# Side-chain substitutions in a minibinder against IstB

The starting design is a 65-residue minibinder that lays two helices against a largely helical surface of IstB, the helper ATPase of a bacterial IS21-like element.

Target sequence: MLNEQTFEKLYAMKLNGMANAFKEQMMQPDMNELSFEERFAFLVDQHWTWKEDRRMKTLLRNAKLKENACIEDIDYKSPRGINKSLILSLSSCDWIKNAQNIIITGPTGVGKTYLACAMANRVCRMGYSSLYKRSPRLFQETTVARADGSYPKLMNKLAKAKVLIIDDFCITPMKDTERRDLLEVIEDRHGLCSTIISTQIPMKNWFEAIGDPTLADAILDRLIHNAHKINLKGESMRKIRSSLTKKNKSEK

Starting design: MSIEEFNVFFLRLMLRFVRRRLRRGMSRRFRRYFIRKFRAYFRVFGGRNRELRRIYRRLIRLLRR

Modelled complex:
Amino acid sequence: MLNEQTFEKLYAMKLNGMANAFKEQMMQPDMNELSFEERFAFLVDQHWTWKEDRRMKTLLRNAKLKENACIEDIDYKSPRGINKSLILSLSSCDWIKNAQNIIITGPTGVGKTYLACAMANRVCRMGYSSLYKRSPRLFQETTVARADGSYPKLMNKLAKAKVLIIDDFCITPMKDTERRDLLEVIEDRHGLCSTIISTQIPMKNWFEAIGDPTLADAILDRLIHNAHKINLKGESMRKIRSSLTKKNKSEK
Amino acid sequence: MSIEEFNVFFLRLMLRFVRRRLRRGMSRRFRRYFIRKFRAYFRVFGGRNRELRRIYRRLIRLLRR
Repeated sequence: MLNEQTFEKLYAMKLNGMANAFKEQMMQPDMNELSFEERFAFLVDQHWTWKEDRRMKTLLRNAKLKENACIEDIDYKSPRGINKSLILSLSSCDWIKNAQNIIITGPTGVGKTYLACAMANRVCRMGYSSLYKRSPRLFQETTVARADGSYPKLMNKLAKAKVLIIDDFCITPMKDTERRDLLEVIEDRHGLCSTIISTQIPMKNWFEAIGDPTLADAILDRLIHNAHKINLKGESMRKIRSSLTKKNKSEK
Repeated sequence: MSIEEFNVFFLRLMLRFVRRRLRRGMSRRFRRYFIRKFRAYFRVFGGRNRELRRIYRRLIRLLRR
């Protein structure tokens, strides 16, 4: 009776985590061995945990990650040149606090997108927002947003994401409007937010691929400065797995 | 106090309680209740702090004995 009114009021105040925690705590008579202050602190903590869990799930959903990847599942045994010590140090997300960028390069199919998404998944679990964009799709979005009047909203969204992943960077030549859109995003993020660049295009070729020397200089100066660099090497993981499977089957 | 410091403080408080309560015996139902709550807590905050992970592992080990 009294407890039912308490639950209803907690739900009405949007304290669902606390209401549910209270229901469960009432089913545990041994909890009375804690003081009231301890039981209440535990209820508050359970509600706060519930709220943060929902927030984490929202961050992951809004990130629109291309791959369901976790840092814990990274394969360090394959000869891809992954520095385990570097990946583990980046898992603390201190690079985010320092607004440092990460640059992932390497041939197609070597796991660049997987690594970028694994990092972004970690970012979300640390309570930071992330956003995944393929470079060609990003520029299509800015074009559409300019035509339908949503450009300021899109640009603000790109600027505010704590971690922005730009995948397939420089895979196609940039138009002048695309260079300017990219520079505006990077400028707004510089010193405040972190960007992960993932591409098969070697960094030495980026200046030429961007085009327009003035804009390329401005873009690259902000992206590369103080960035952590990860160069993945070797053959496609799909190709490597296929070769290993054929060798194992030849024993039959 | 930062969120990370508060999380560590709370888990230390719970560790002291669990140790005290275990000396008198905890029912299987009561232990499962705490394990479920600490796992939910760890899922959300466990990746954010090394000390928090250490305390959590100790809590779970004690509760599963």

The binder's first helix rests on target residues Leu34, Phe42 and Trp48. Its second runs from the target's Glu24 and Met31 past Thr49 to Arg122 and Met126, and both helices pair basic side chains with target carboxylates. All structures and changes in binding described here come from computation, not measurement.

Each candidate is made from, and compared with, the best design so far, called the reference. Substitutions are carried forward only when the candidate improves on it.

## 1. Phe34 and Phe45

The first candidate has leucine in place of Phe34, which touches target Met31 and Phe42, and serine in place of Phe45, which touches target Trp48, Thr49 and Glu52. Predicted affinity is essentially unchanged. The leucine only grazes Phe42 and the serine has no lasting partner, so neither ring appears indispensable here.

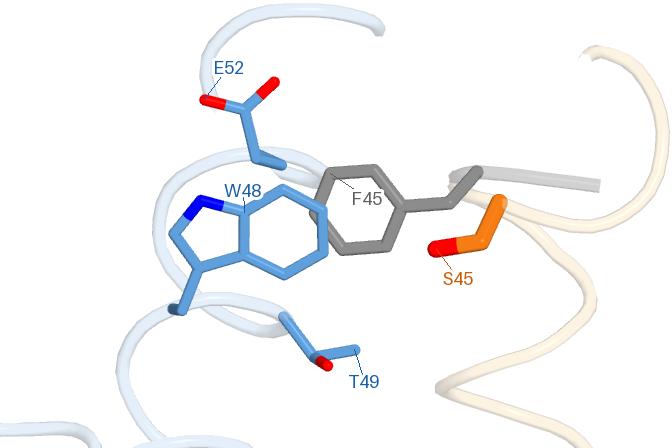
Serine (orange) in place of Phe45 (gray), with target Trp48, Thr49 and Glu52 (blue). Each close-up shows one of several predicted models, with close polar atoms joined by dashes; the text counts only contacts that most of the models share.

## 2. Lys37 and Arg43

Isoleucine goes in place of Lys37, and proline in place of Arg43. The lysine pairs with target Glu24 and contacts Phe42 and Gln46, while the arginine pairs with target Asp53. Predicted affinity falls. Isoleucine still reaches Phe42 and Gln46, but both salt bridges disappear. Their loss may be responsible, as may proline's tendency to disrupt helices.

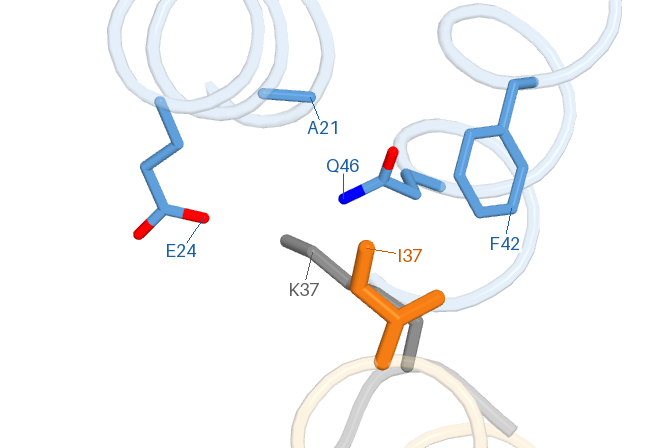
Isoleucine in place of Lys37, with target Glu24, Phe42 and Gln46.

## 3. Lys37 and Arg43

The same salt-bridging pair changes again, with serine in place of Lys37 and glutamate in place of Arg43. The predicted effect is negative. Serine hydrogen-bonds to target Gln46, and glutamate makes no stable contact. With no proline involved, the result suggests that at least one of the basic side chains matters.

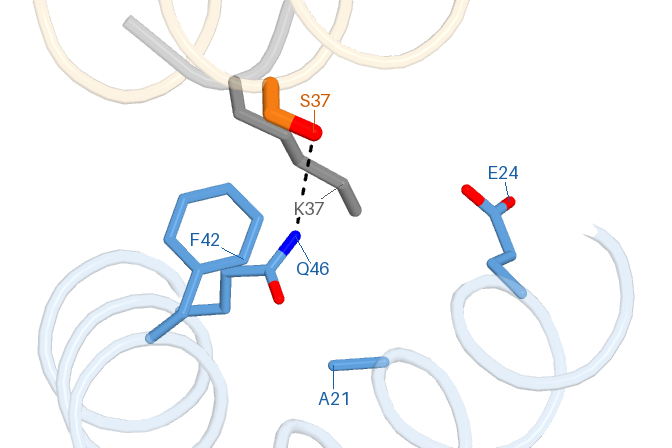
Serine in place of Lys37, with target Glu24, Phe42 and Gln46.

## 4. Ala40

This candidate carries phenylalanine in place of Ala40, which only brushes target Thr49. Predicted affinity rises. The ring lies against target Thr49, Trp50 and Asp53, probably covering surface that a methyl group leaves exposed. Phe40 joins the reference.

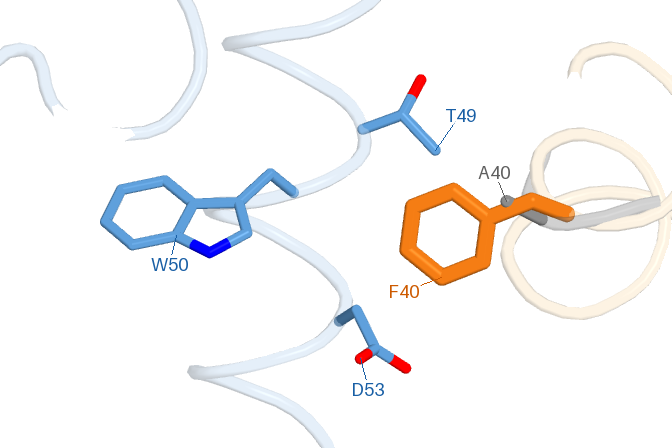
Phenylalanine in place of Ala40, with target Thr49, Trp50 and Asp53.

## 5. Phe30

Leucine stands in place of Phe30, whose ring meets target Gln28, Asp30 and Met31. Predicted affinity decreases. Leucine keeps the last two contacts but misses Gln28, and binder Arg21 loses its salt bridge to Asp30. It may be that leucine gives up packing without offering a polar interaction in return.

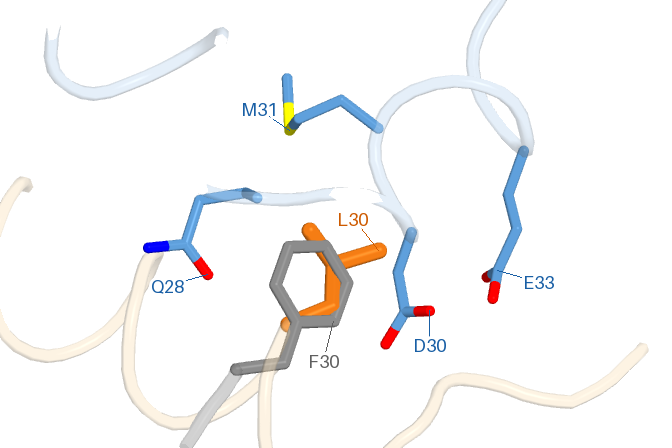
Leucine in place of Phe30, with target Gln28, Asp30 and Met31.

## 6. Phe30 and Gly47

Serine in place of Phe30 removes the same ring, and it comes with leucine in place of Gly47, whose backbone hydrogen-bonds to target Arg122. Together they have a positive predicted effect. Serine hydrogen-bonds to target Asp30, while leucine lies along target Arg122 and Arg125 and may also steady the helix. Either could account for the gain, and both enter the reference.

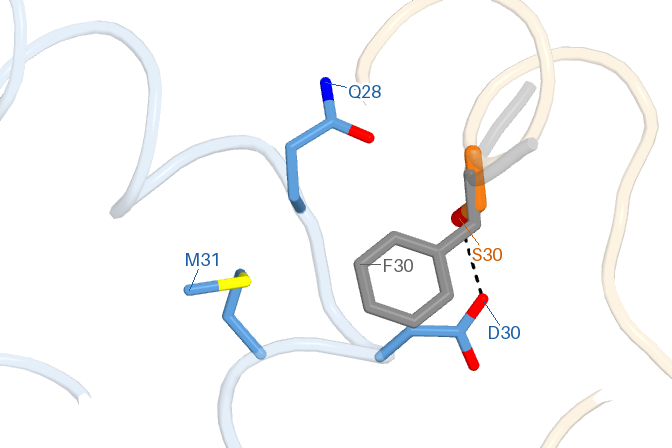
Serine in place of Phe30, with target Gln28, Asp30 and Met31.

## 7. Phe17

Next comes tryptophan in place of Phe17, which sits against target Glu33 and Leu34. Predicted affinity holds about level. Tryptophan retains the Leu34 contact, so either aromatic ring seems able to cover this hydrophobic spot.

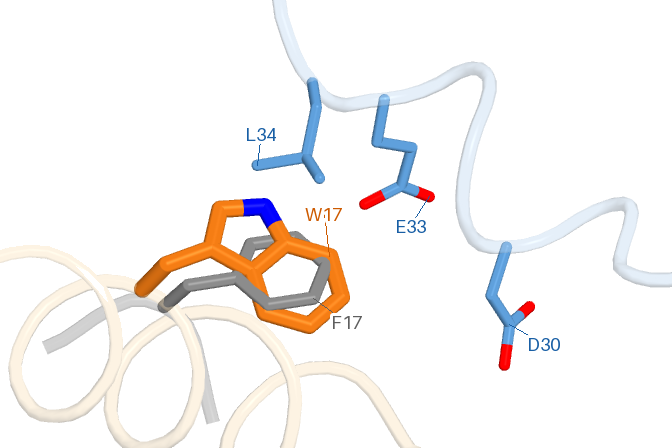
Tryptophan in place of Phe17, with target Asp30, Glu33 and Leu34.

## 8. Tyr33

Threonine is put in place of Tyr33, which spans target Glu24, Gln28, Met31 and Phe42. Predicted affinity falls. Of those partners threonine keeps only Gln28, and it is probably too short to cover the surface under the ring.

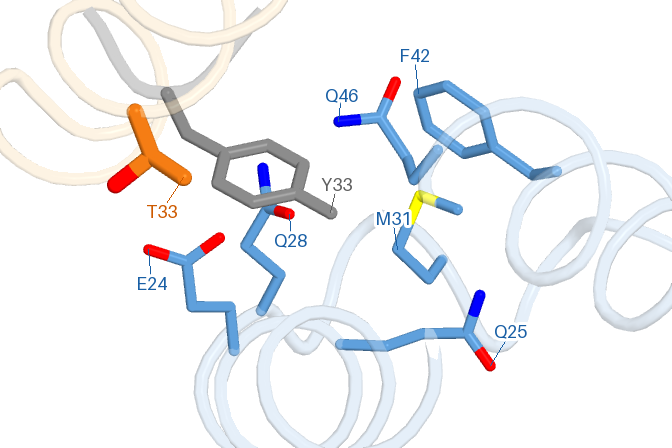
Threonine in place of Tyr33, with target Glu24, Gln28, Met31 and Phe42.

## 9. Ser30

Here threonine appears in place of Ser30, a hydrogen-bond partner of target Asp30. The predicted effect is neutral. Threonine bonds to both Gln28 and Asp30 of the target, suggesting that either small hydroxyl side chain serves.

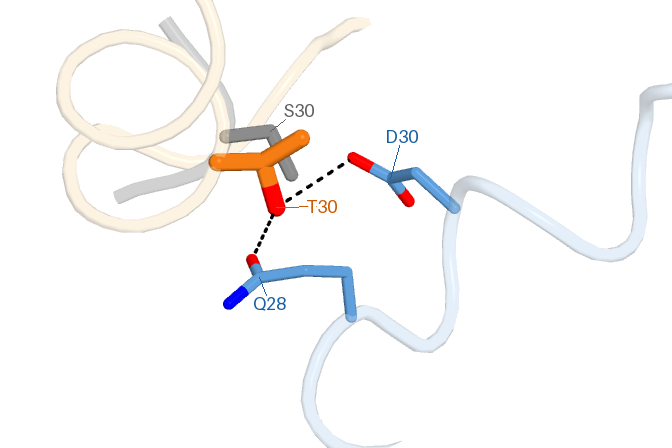
Threonine in place of Ser30, with target Gln28 and Asp30.

## 10. Arg48

The substitution is methionine in place of Arg48. On the target, this arginine pairs with Glu52, hydrogen-bonds to the Arg125 backbone and touches Met126. Predicted affinity falls sharply. Only the Met126 contact survives, which points to the charge and hydrogen bonding of the guanidinium group as arginine's main contribution.

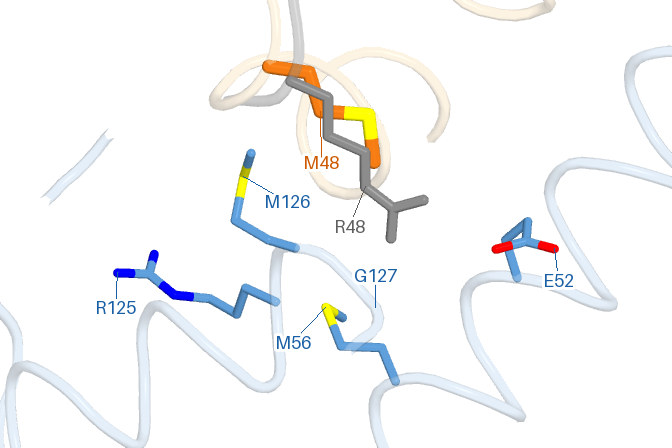
Methionine in place of Arg48, with target Glu52, Arg125 and Met126.

## 11. Phe10

Isoleucine goes in place of Phe10, which contacts target Ala41, Phe42 and Asp45. Predicted affinity increases, and this candidate becomes the reference. Isoleucine keeps the same partners, while binder Leu13 gains target Glu38 and binder Met14 gains target Leu34 and Phe42. The smaller side chain may let the first helix settle closer.

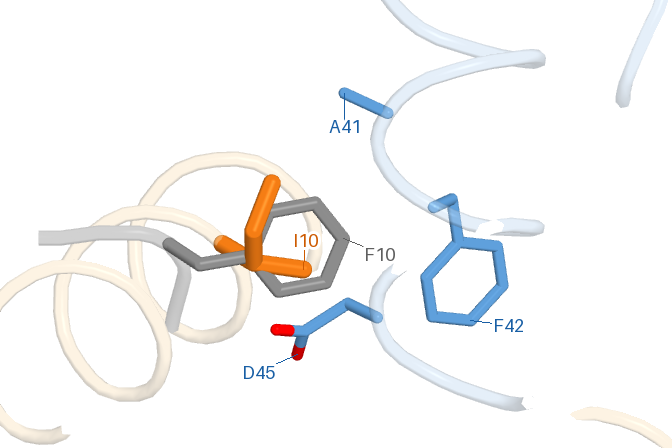
Isoleucine in place of Phe10, with target Ala41, Phe42 and Asp45.

## 12. Val44

This candidate has tryptophan in place of Val44, which lies among target Thr49, Glu52 and Asp53. The predicted effect is strongly negative. Tryptophan hydrogen-bonds to Asp53 and reaches target Met56, Leu60 and Arg125, but binder Arg48 loses its links to Glu52 and the Arg125 backbone. The bulky ring apparently displaces interactions worth more than those it adds.

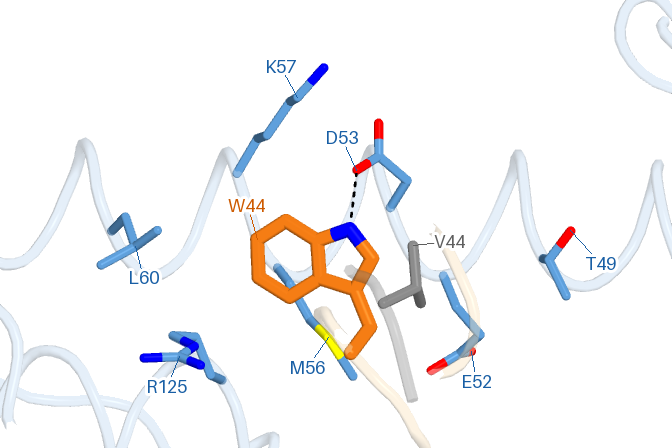
Tryptophan in place of Val44, with target Glu52, Asp53, Met56 and Arg125.

## 13. Leu47

Phenylalanine stands in place of Leu47, a neighbor of target Arg122 and Arg125. Predicted affinity hardly moves. The ring keeps both contacts and adds target Glu72, so leucine may already supply most of the useful packing.

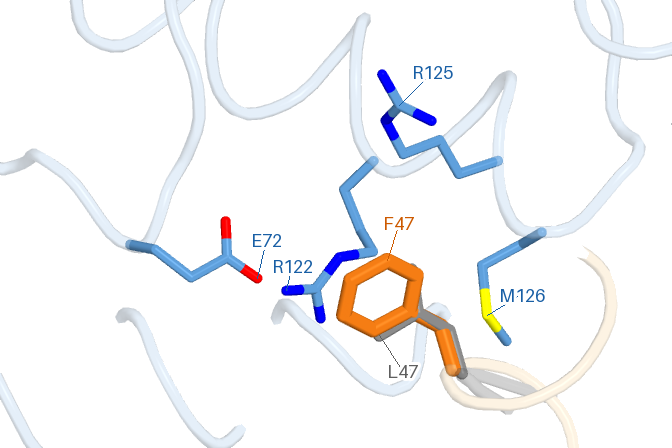
Phenylalanine in place of Leu47, with target Glu72, Arg122 and Arg125.

## 14. Phe34

Alanine is put in place of Phe34, which in the current reference touches target Met31. A large decrease in predicted affinity follows. Alanine makes no lasting target contact, and binder Ser30 loses its hydrogen bond to target Gln28. Since leucine is tolerated in candidate 1, alongside another substitution, the position probably needs hydrophobic bulk more than aromaticity.

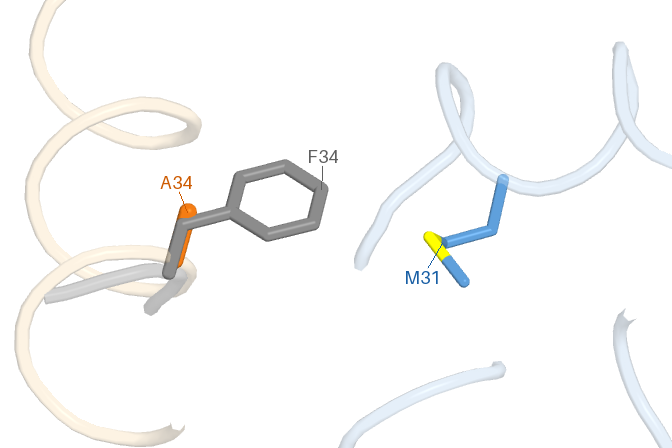
Alanine in place of Phe34, with target Met31.

## 15. Arg36

Next is tyrosine in place of Arg36, which forms a salt bridge with target Glu24. Predicted affinity stays much the same. Tyrosine scarcely reaches Glu24, but the bridge may be dispensable because binder Lys37 pairs with the same carboxylate.

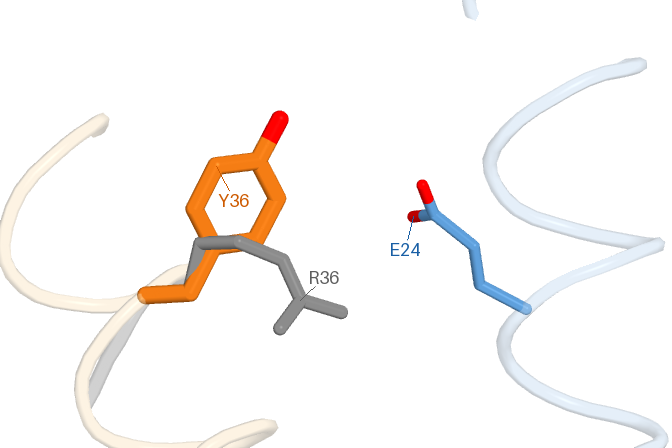
Tyrosine in place of Arg36, with target Glu24.

## 16. Phe17

Serine goes in place of Phe17, which now covers target Asp30, Met31 and Leu34. Predicted affinity decreases steeply. Serine only skims Leu34, and binder Ile10 loses contact with target Phe42. Given that tryptophan is tolerated, a large hydrophobic side chain seems necessary to seat this helix.

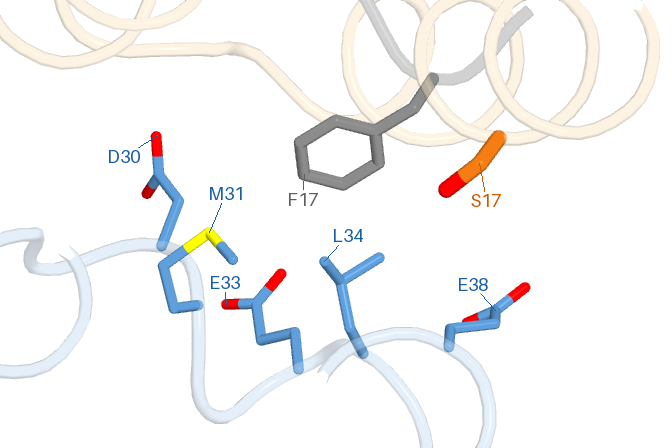
Serine in place of Phe17, with target Asp30, Met31 and Leu34.

## 17. Tyr33

The binder receives glutamate in place of Tyr33, which now rests on target Glu24, Gln25, Gln28 and Met31. The predicted effect is large and negative. Only a glancing contact with Gln28 remains. Like threonine, glutamate gives up the ring's packing, and repulsion from target Glu24 may add to the cost.

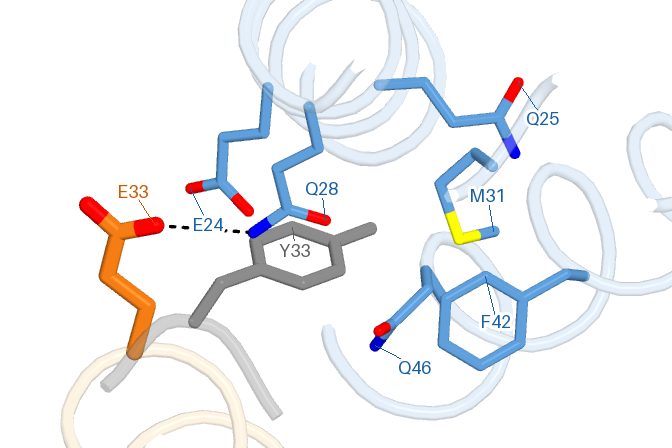
Glutamate in place of Tyr33, with target Glu24, Gln25, Gln28 and Met31.

## 18. Leu47

Lysine appears in place of Leu47, which lies along target Arg122 and Arg125. Predicted affinity falls. Lysine leaves both arginines and touches target Glu72 instead, plausibly because its positive charge is repelled where leucine and phenylalanine can pack.

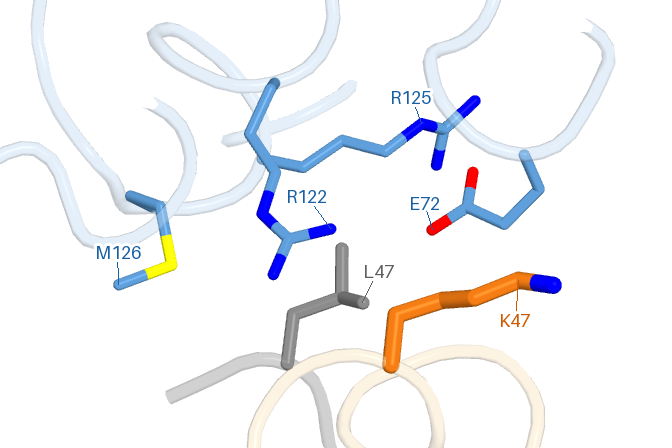
Lysine in place of Leu47, with target Glu72, Arg122 and Arg125.

## What the predictions favor against IstB

The best design is candidate 11, with isoleucine in place of Phe10, serine in place of Phe30, phenylalanine in place of Ala40 and leucine in place of Gly47. Its predicted affinity is far higher than that of the starting design, and its interface is modelled with confidence.

Final design: MSIEEFNVFILRLMLRFVRRRLRRGMSRRSRRYFIRKFRFYFRVFGLRNRELRRIYRRLIRLLRR

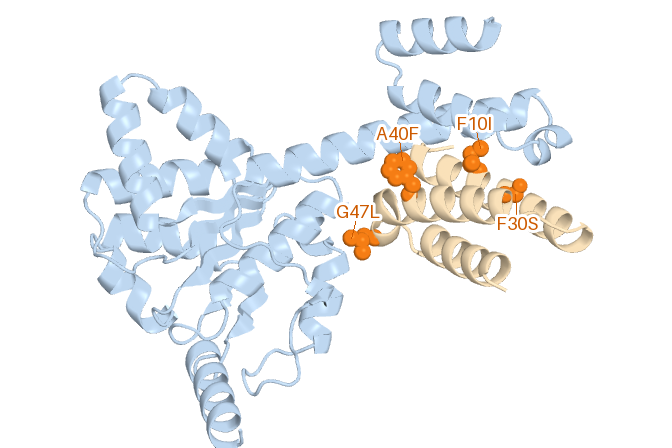
The final complex, with the target pale blue, the binder pale orange and side chains that differ from the start as orange spheres.

The predictions favor hydrophobic cover over target Met31 and Leu34, supplied by an aromatic ring at binder position 17, tyrosine at 33 and a bulky nonpolar residue at 34. They prefer isoleucine to phenylalanine at 10, beside target Phe42, and phenylalanine to alanine at 40, against target Trp50. A small hydroxyl side chain at 30 and a hydrophobic one at 47 are favored in combination.

Among the binder's charges, Arg48 opposite target Glu52 has the clearest support. Lys37 and Arg43 are best kept as a pair, whereas Arg36 is replaceable. The predictions argue against small side chains at 17, 33 or 34, glutamate at 33, lysine at 47, and a residue at 44 so large that it disturbs Arg48.